# Editing a minibinder against citrate lyase holo-[acyl-carrier protein] synthase

One helical arginine stands out on this site, touched in the starting model by a binder methionine, phenylalanine and glutamate. It belongs to the target, citrate lyase holo-[acyl-carrier protein] synthase from Lactobacillaceae, whose site combines basic residues with a leucine-rich patch. All structures here are computed, and each effect on binding is a model's judgment of the interface, not a measurement.

Target: MWLKMSNPFQNLTGPAITLPQMLATRDWRSDQQLKLLQTYLGTTLIWSSVRIPGPIKTGPRLVTAYQAILAHLNQYYGVRVLASGQFDWATGFEFYLILNQTASTVKQHLITIEQNPGFSQLCDLDVLTLVNNQLHQTNRHGLDLPVRPCLICGADAKVCSRSRRHGLVDVQRTVDEIITVGWREI

Starting 69-residue binder: MMTKEERIKLLKKAYKKYKEEVEEVFKYLKKQNPDISEDDDNIDDLDDDNIEEFFDILSEYYGEDVFKD

Predicted structure:
Amino acid sequence: MWLKMSNPFQNLTGPAITLPQMLATRDWRSDQQLKLLQTYLGTTLIWSSVRIPGPIKTGPRLVTAYQAILAHLNQYYGVRVLASGQFDWATGFEFYLILNQTASTVKQHLITIEQNPGFSQLCDLDVLTLVNNQLHQTNRHGLDLPVRPCLICGADAKVCSRSRRHGLVDVQRTVDEIITVGWREI
Amino acid sequence: MMTKEERIKLLKKAYKKYKEEVEEVFKYLKKQNPDISEDDDNIDDLDDDNIEEFFDILSEYYGEDVFKD
């Protein structure tokens, strides 16, 4: 059973999704990523999904902020953008860009965005390519790059998550505060 | 750094405490990974990537509370 708390937050105002809905979106995402990279051979895919725990994944200010990030990335990469798109789902806002740029260069750029304290911490920005007709995700470890910090304490997010330092309510409260501030260009 | 053995122990605790929630995720992983038998109910048989995804899905939906004692 998911957390029983109703919606006490100002900005997490979308519907509570079910676990099957979230899992179906994860399947859809993988399928779309593969289809995009099969269509645009030799390119790099940026895919953004929501990095917010709990069953409420959307709200109007969230959507606005994610759209601002998409606009920023479109402007930054300019003519290197071969395609882009967005999806305003109940399971969370998602967007993508297909780029004529190397995966390592793109990943280094996205990590500087993700290290900025604030709204970028709520984005799971993935860099994918097609290797042997399969999705290949570029990760921080393979590029000797900084680890993703915890939203609450600043420690390694995977270590913090697995050590169970913070409960869902505390994370959601921090998320609500971040959404209130919104996206700020770096 | 949490070892594979520690991760498995936490998943087994979560499985015992939140059986329906954890079973739904396990069913999803079996569907996505045909190398895992439909009848397999043993977390010890999962590889590191499956263990990682198991944790990620539970955390994404339930937060870290699912792993609390």
């Amino acid at each position: 059973m998911w957390l029983k708390m109703s919606n006490p937050f100002q900005n997490l105002t979308g519907p509570a999704i079910t676990l099957p809905q979230m899992l179906a979106t994860r399947d859809w995402r993988s399928d779309q990523q593969l289809k995009l990279l099969q269509t645009y051979l030799g390119t790099t895919l940026i895919w953004s999904s929501v990095r917010i725990p709990g069953p409420i994944k959307t709200g109007p200010r969230l959507v606005t902020a994610y759209q601002a990030i998409l606009a920023h990335l479109n402007q930054y990469y300019g003519v290197r953008v071969l395609a882009s798109g967005q999806f305003d789902w109940a399971t969370g806002f998602e967007f993508y860009l297909i780029l004529n740029q190397t995966a390592s260069t793109v990943k280094q750029h996205l990590i500087t965005i993700e290290q900025n304290p604030g709204f970028s911490q709520l984005c799971d920005l993935d860099v994918l390519t097609l290797v042997n007709n399969q999705l290949h995700q570029t990760n921080r470890h393979g590029l000797d790059l900084p680890v993703r910090p915890c939203l609450i304490c600043g420690a390694d997010a995977k270590v913090c998550s697995r050590s169970r330092r913070h409960g869902l309510v505390d994370v959601q409260r921090t998320v609500d505060e971040i959404i209130t501030v919104g996206w700020r260009e770096i | 750094m949490m070892t594979k053995e520690e991760r498995i122990k936490l998943l087994k605790k979560a499985y015992k405490k939140y059986k329906e929630e954890v079973e739904e995720v396990f069913k999803y992983l079996k569907k996505q990974n045909p190398d895992i038998s439909e009848d397999d109910d043993n977390i010890d048989d999962l590889d590191d990537d499956n263990i990682e995804e198991f944790f990620d899905i539970l955390s994404e939906y339930y937060g870290e509370d699912v792993f609390k004692d």

Edits always name binder residues. Each round modifies the working design, the best so far.

## Round 1: D56N, I57L

In binder helix 3, D56 grazes target R162, and I57 rests against target L23 and R26. What do these conservative edits do?

The binder is predicted to bind far worse. N56 has no stable partner, L57 keeps only R26, and binder E53 loses its salt bridge to R26. Lost charge or altered shape could be responsible.

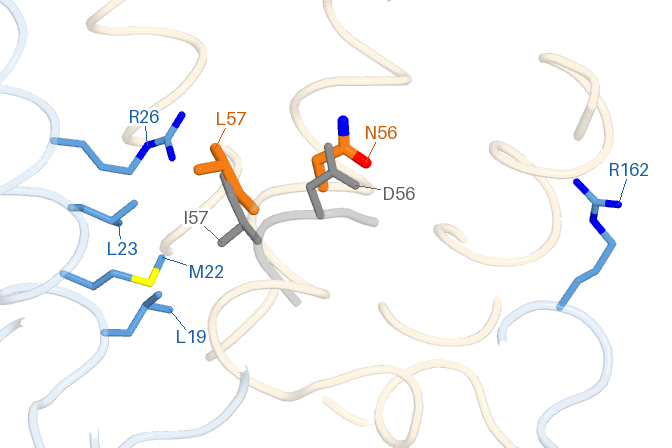
D56N and I57L near target L23, R26 and R162, with old side chains gray, new ones orange and target residues blue. Throughout, dashed lines are the polar contacts of just the one model drawn; the text counts only contacts that most of the models share.

## Round 2: E24P, E60I, Y61L

Binder E24 touches target L19 and P20. E60 pairs with target R26, while Y61 lies against target I17, T18, L19, M22 and P55. How do nonpolar replacements fare?

The predicted effect is strongly negative. The binder cannot be placed reliably, so its contacts are unknown. Proline may disrupt helix 2, while the other edits remove a charge and a well-connected ring.

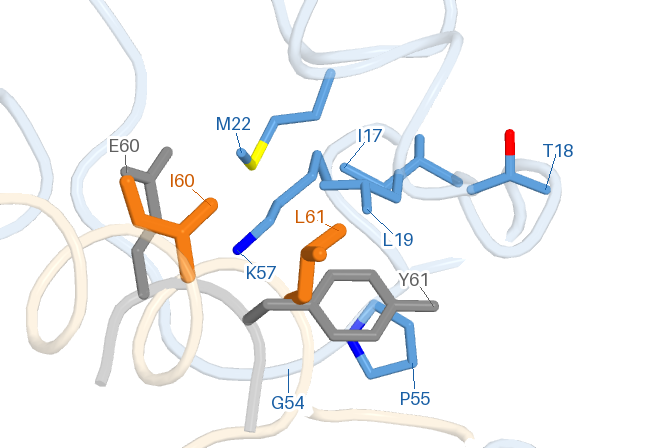
E60I and Y61L beside target M22, G54 and K57.

## Round 3: E52L, F55V, I57V

In helix 3, E52 forms salt bridges with target K158 and R162, F55 leans on R162, and I57 meets target L23 and R26. What happens with aliphatic substitutes?

Predicted binding is much worse, and the binder moves. L52 loses both bridges, V55 hardly reaches R162, and V57 retains only R26. Reduced charge pairing and packing probably combine.

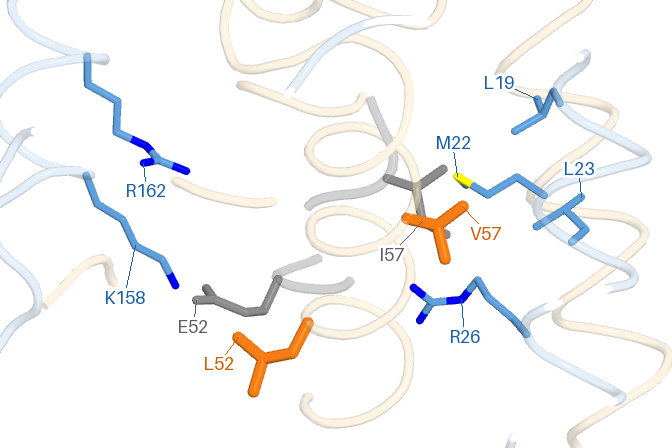
E52L and I57V near target L23, R26, K158 and R162.

## Round 4: L10I, E24K, F67S

Binder L10 skims target R162 and R164, E24 touches target L19 and P20, and F67 makes a backbone hydrogen bond with R164. Which way does this trio go?

It is predicted to bind far worse. The binder repositions, I10 and S67 lack steady partners, and K24 keeps only L19. Hydrogen bonds to target I17 and G54 also disappear, so the damage seems widespread.

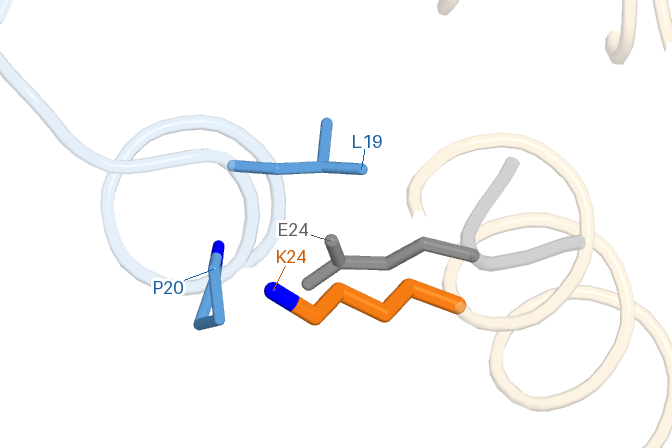
E24K beside target L19 and P20.

## Round 5: Y18E, E60D, E64T

Binder Y18 has no steady target contact. E60 reaches target M22, R26, G54 and K57, and loop residue E64 hydrogen-bonds to target S161. What follows from shortening all three?

The predicted effect is positive, and all three enter the working design. D60 keeps its backbone hydrogen bonds, leaves M22 and trades the R26 salt bridge for one with K57. T64 nestles against S161 and target R164 and bonds to the backbone of target H166. E18 stays off the interface. No edit alone can be credited yet.

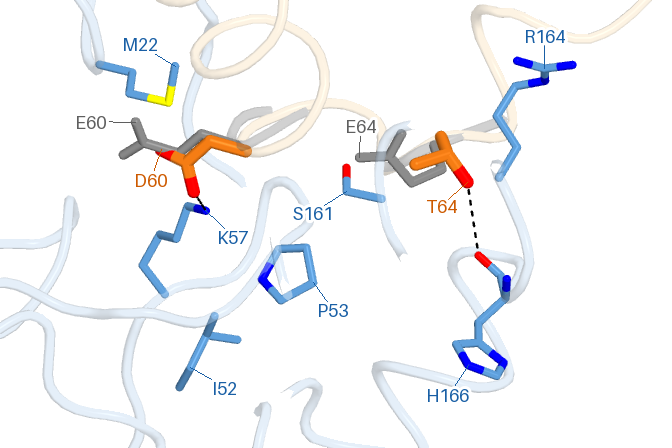
E60D and E64T among target M22, K57, S161, R164 and H166.

## Round 6: V25L, Y61R

V25, in helix 2, touches target L19, and Y61 covers the patch around it. How do leucine and arginine compare?

They are predicted to bind worse. L25 adds target L23, but R61, though still bonded to the target I17 backbone, stops packing against I17, M22 and P55. A flexible, charged chain probably covers this nonpolar patch poorly.

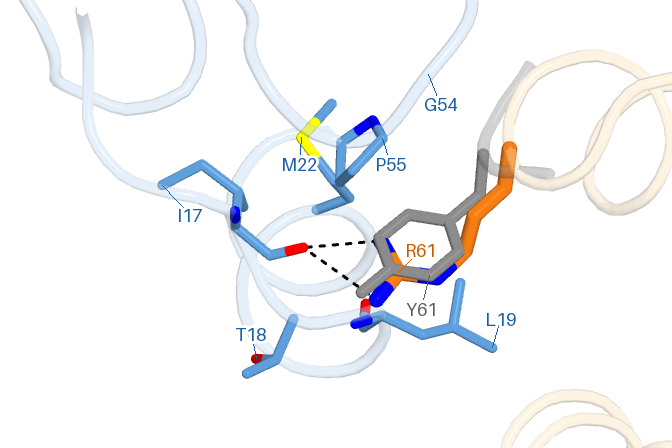
Y61R against target I17, L19, M22 and P55.

## Round 7: D60E, T64E

Binder D60 pairs with target K57, and T64 bonds to target H166. What does restoring both glutamates do?

Predicted binding is about level, so D60 and T64 stay. E60 returns to target R26, and E64 bonds to target S161. Only Y18E now separates this variant from the start, suggesting it contributes to the earlier gain, though contacts do not explain how.

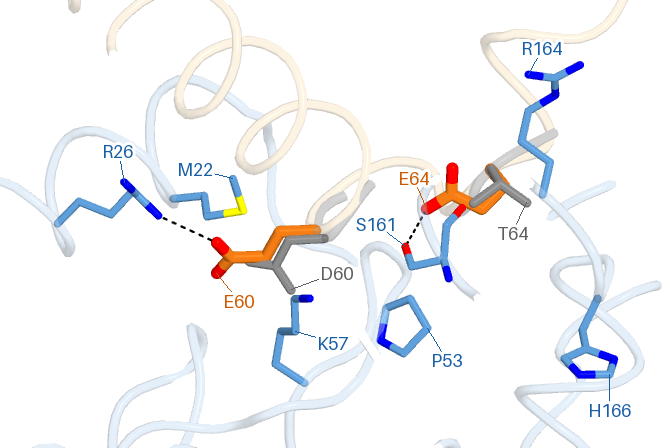
D60E and T64E near target R26, K57, S161 and H166.

## Round 8: E21L, Y28F, Y61F

Binder E21 touches target L19, Y28 touches target L23, and Y61 hydrogen-bonds to the target I17 backbone. What comes of removing their polar groups?

The predicted effect is heavily negative. L21 keeps L19 and F28 adds target R26 and D27, but F61 loses I17. Salt bridges from binder E52 to target K158 and from E53 to R26 also vanish. The missing Y61 hydroxyl is one plausible cause.

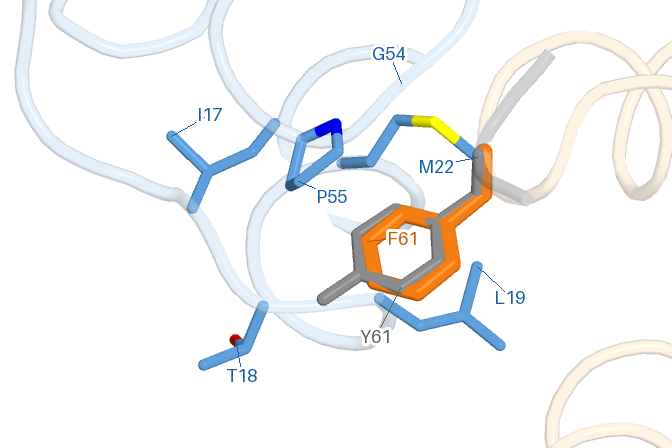
Y61F beside target I17, L19, M22 and P55.

## Round 9: L10I, K68P

L10, in helix 1, rests on target R164, and K68, in the tail, brushes R164 and target G167. How does the pair fare?

The variant is predicted to bind worse. It settles differently: I10 loses R164, P68 meets target W2, and binder K31 and Q32 release target D27. Either edit might drive the movement.

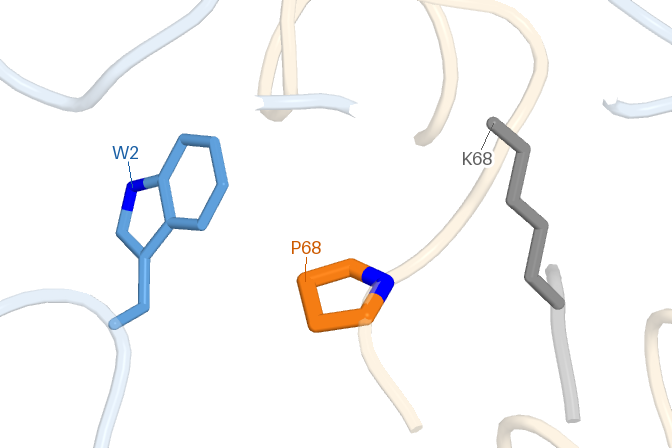
K68P near target W2, with the old binder overlaid on the new pose.

## Round 10: L10Y, Y61W, Y62F

Binder L10 contacts target R164, Y61 fills the patch around target M22, and Y62 grazes target L168. What do different aromatics bring?

Their predicted effect is negative. W61 keeps the packing but loses the hydrogen bond to target I17, Y10 has no steady partner, and F62 skims target P53. The binder moves and its E52 loses both salt bridges, which may account for the decline.

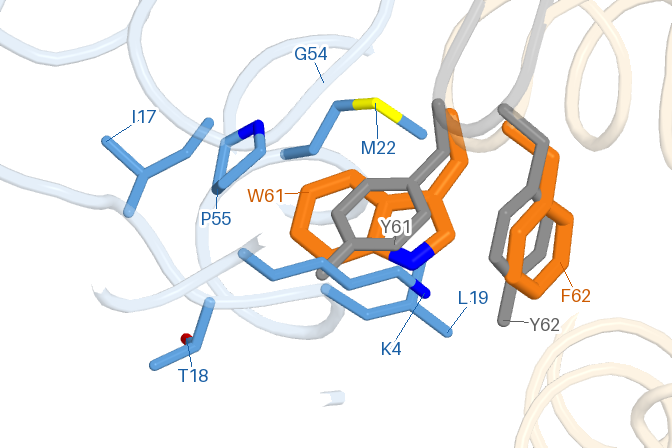
Y61W and Y62F near target I17, M22 and P55, with the old binder overlaid on the new pose.

## Round 11: Y28F, S59E

Binder Y28 lies against target L23, while S59, in helix 3, only brushes target P53 and S161. What is the result?

This pair is predicted to bind better and joins the working design. F28 spreads across L23 and target R26 and D27. E59 hydrogen-bonds to S161 and forms a salt bridge with target R162. An acid plausibly suits this basic surface, though neither edit is tested alone.

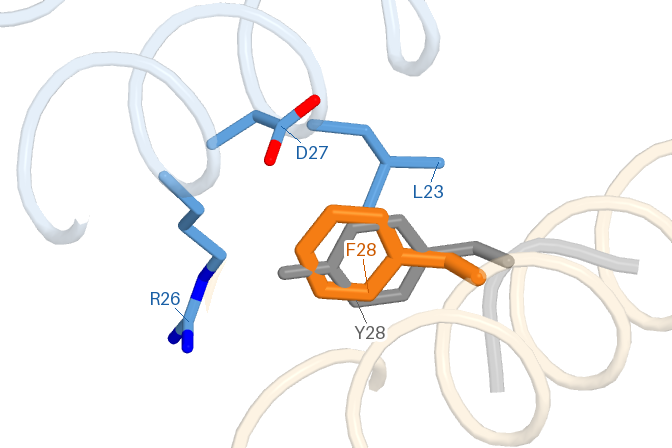
Y28F against target L23, R26 and D27.

## Round 12: M1G, R7Y

Binder M1 has no steady partner, and R7 lightly touches target R162. What do glycine and tyrosine do here?

The predicted effect is negative. G1 stays free, while Y7 lies against R162 and hydrogen-bonds to it. These added contacts do not explain the loss.

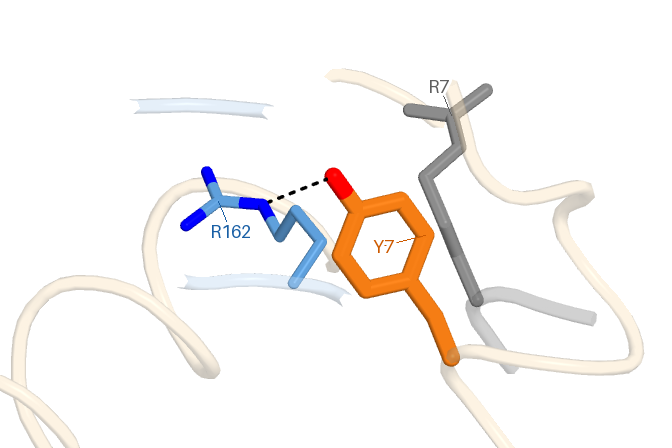
R7Y beside target R162.

## Round 13: M1G, E21A, K68R

Binder M1 is free, E21 touches target L19, and K68 now leans on target R164. Where does this combination land?

Predicted binding hardly changes, so the working design stands. R68 bonds to the R164 backbone, while A21 only skims L19 and G1 stays free. Gains and losses may cancel.

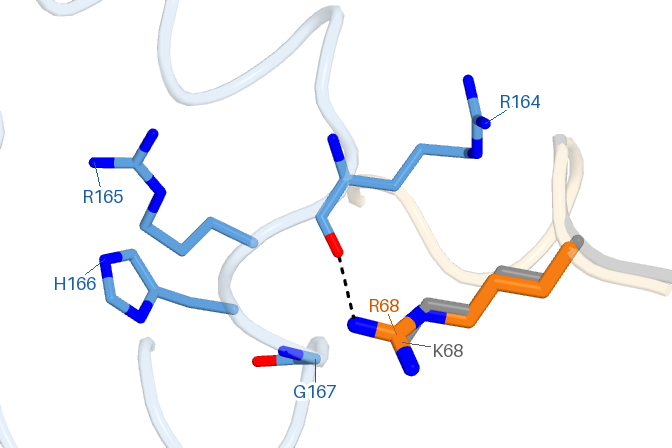
K68R near target R164, R165, H166 and G167.

## Round 14: E21A, K68R

Binder E21 and K68 again start against target L19 and R164. What if M1 is retained?

The predicted effect is neutral, with the same contacts at both edited positions. M1G thus appears harmless, making R7Y the likelier cause in round 12.

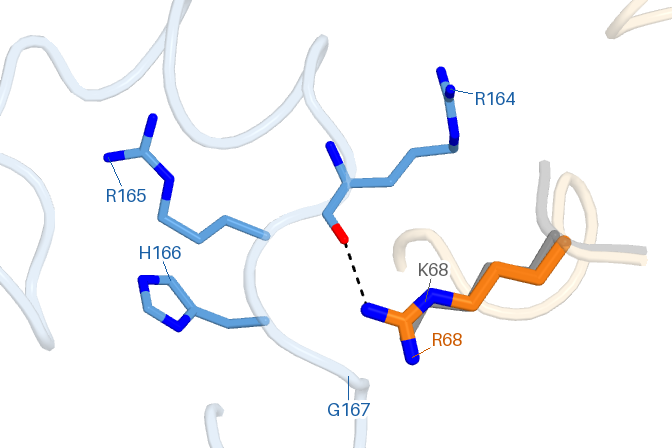
K68R beside target R164 and H166.

## Round 15: E21A, N33H, K68R

Loop residue N33, which lacks a steady target partner, changes alongside the residues touching target L19 and R164. Does histidine matter?

The variant is predicted to bind about as well as the working design. H33 finds no partner either, which probably explains the indifference.

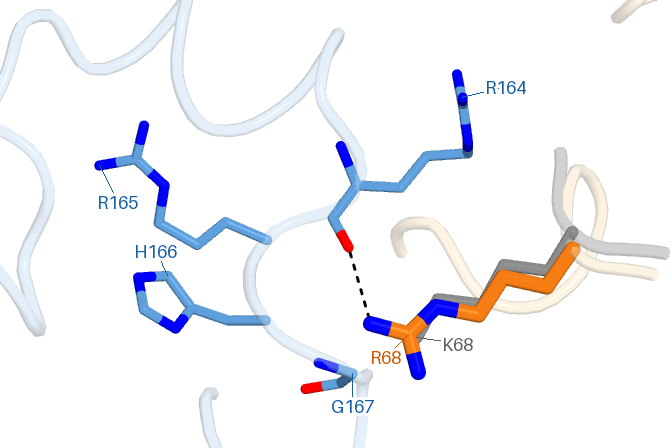
K68R with target R164 through G167.

## Round 16: D44E, K68R

Binder D44 sits in a loop without steady target contact, and K68 rests on target R164. What do charge-preserving edits yield?

The predicted effect is negligible. E44 remains unengaged, and R68's bond to the R164 backbone apparently just replaces the lysine's packing.

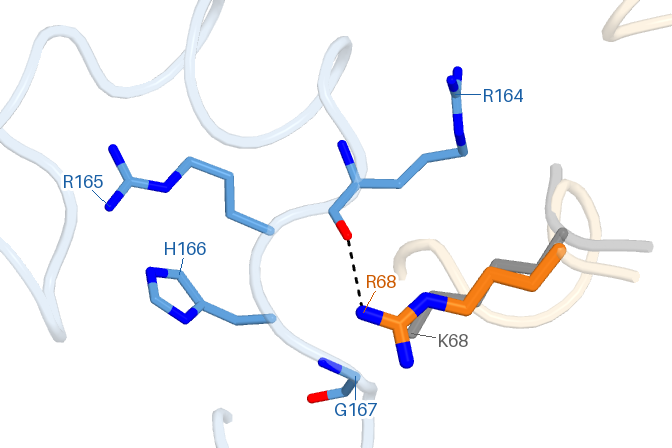
K68R near target R164 and G167.

## Round 17: M2L, K68R

Binder M2 lies against target R162, and K68 against target R164. How does this pair compare?

Predicted binding is essentially unchanged, and neither edit is kept. L2 preserves the R162 contact, while R68 both touches and bonds to R164. Similar side chains seem interchangeable here.

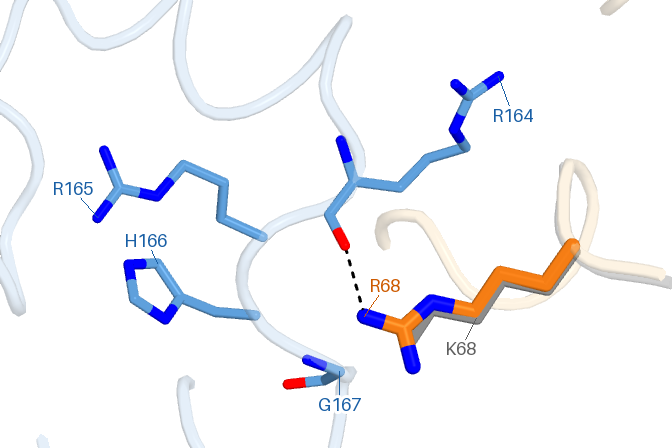
K68R alongside target R164 and R165.

## What the target favors

The best design comes from round 11 and carries Y18E, Y28F, S59E, E60D and E64T. It has a confidently modelled interface and is predicted to bind far better than the start.

Final binder: MMTKEERIKLLKKAYKKEKEEVEEVFKFLKKQNPDISEDDDNIDDLDDDNIEEFFDILEDYYGTDVFKD

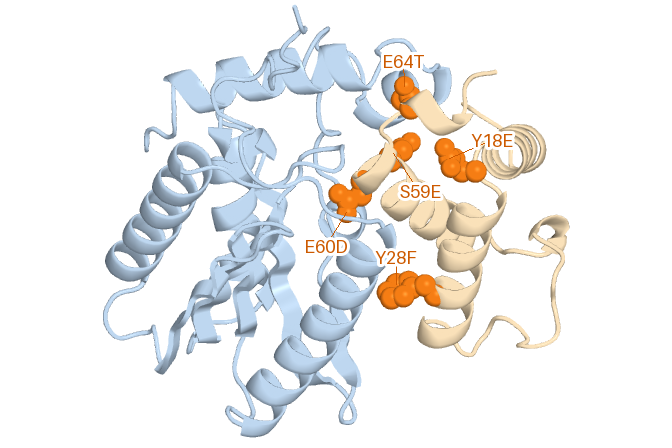
The final complex, with the target pale blue, the binder pale orange and changed side chains as orange spheres.

The predictions favor acids on binder helix 3 facing the basic target residues: E52 for K158 and R162, D56 for R26, E59 for R162, and aspartate or glutamate at 60 for R26 and K57. They favor tyrosine at 61, covering the target patch around L19 and M22 while bonding to its backbone. Binder F28, F55, I57 and L10 supply nonpolar packing, and K31 and Q32 engage target D27. Threonine or glutamate serves at 64, and lysine or arginine at 68. Binder E18 may help without touching the target.

The predictions argue against neutralizing the helix 3 acids, introducing proline, or replacing binder R7, L10, I57 or Y61, although these warnings all come from combined edits. An added contact alone does not ensure better predicted binding.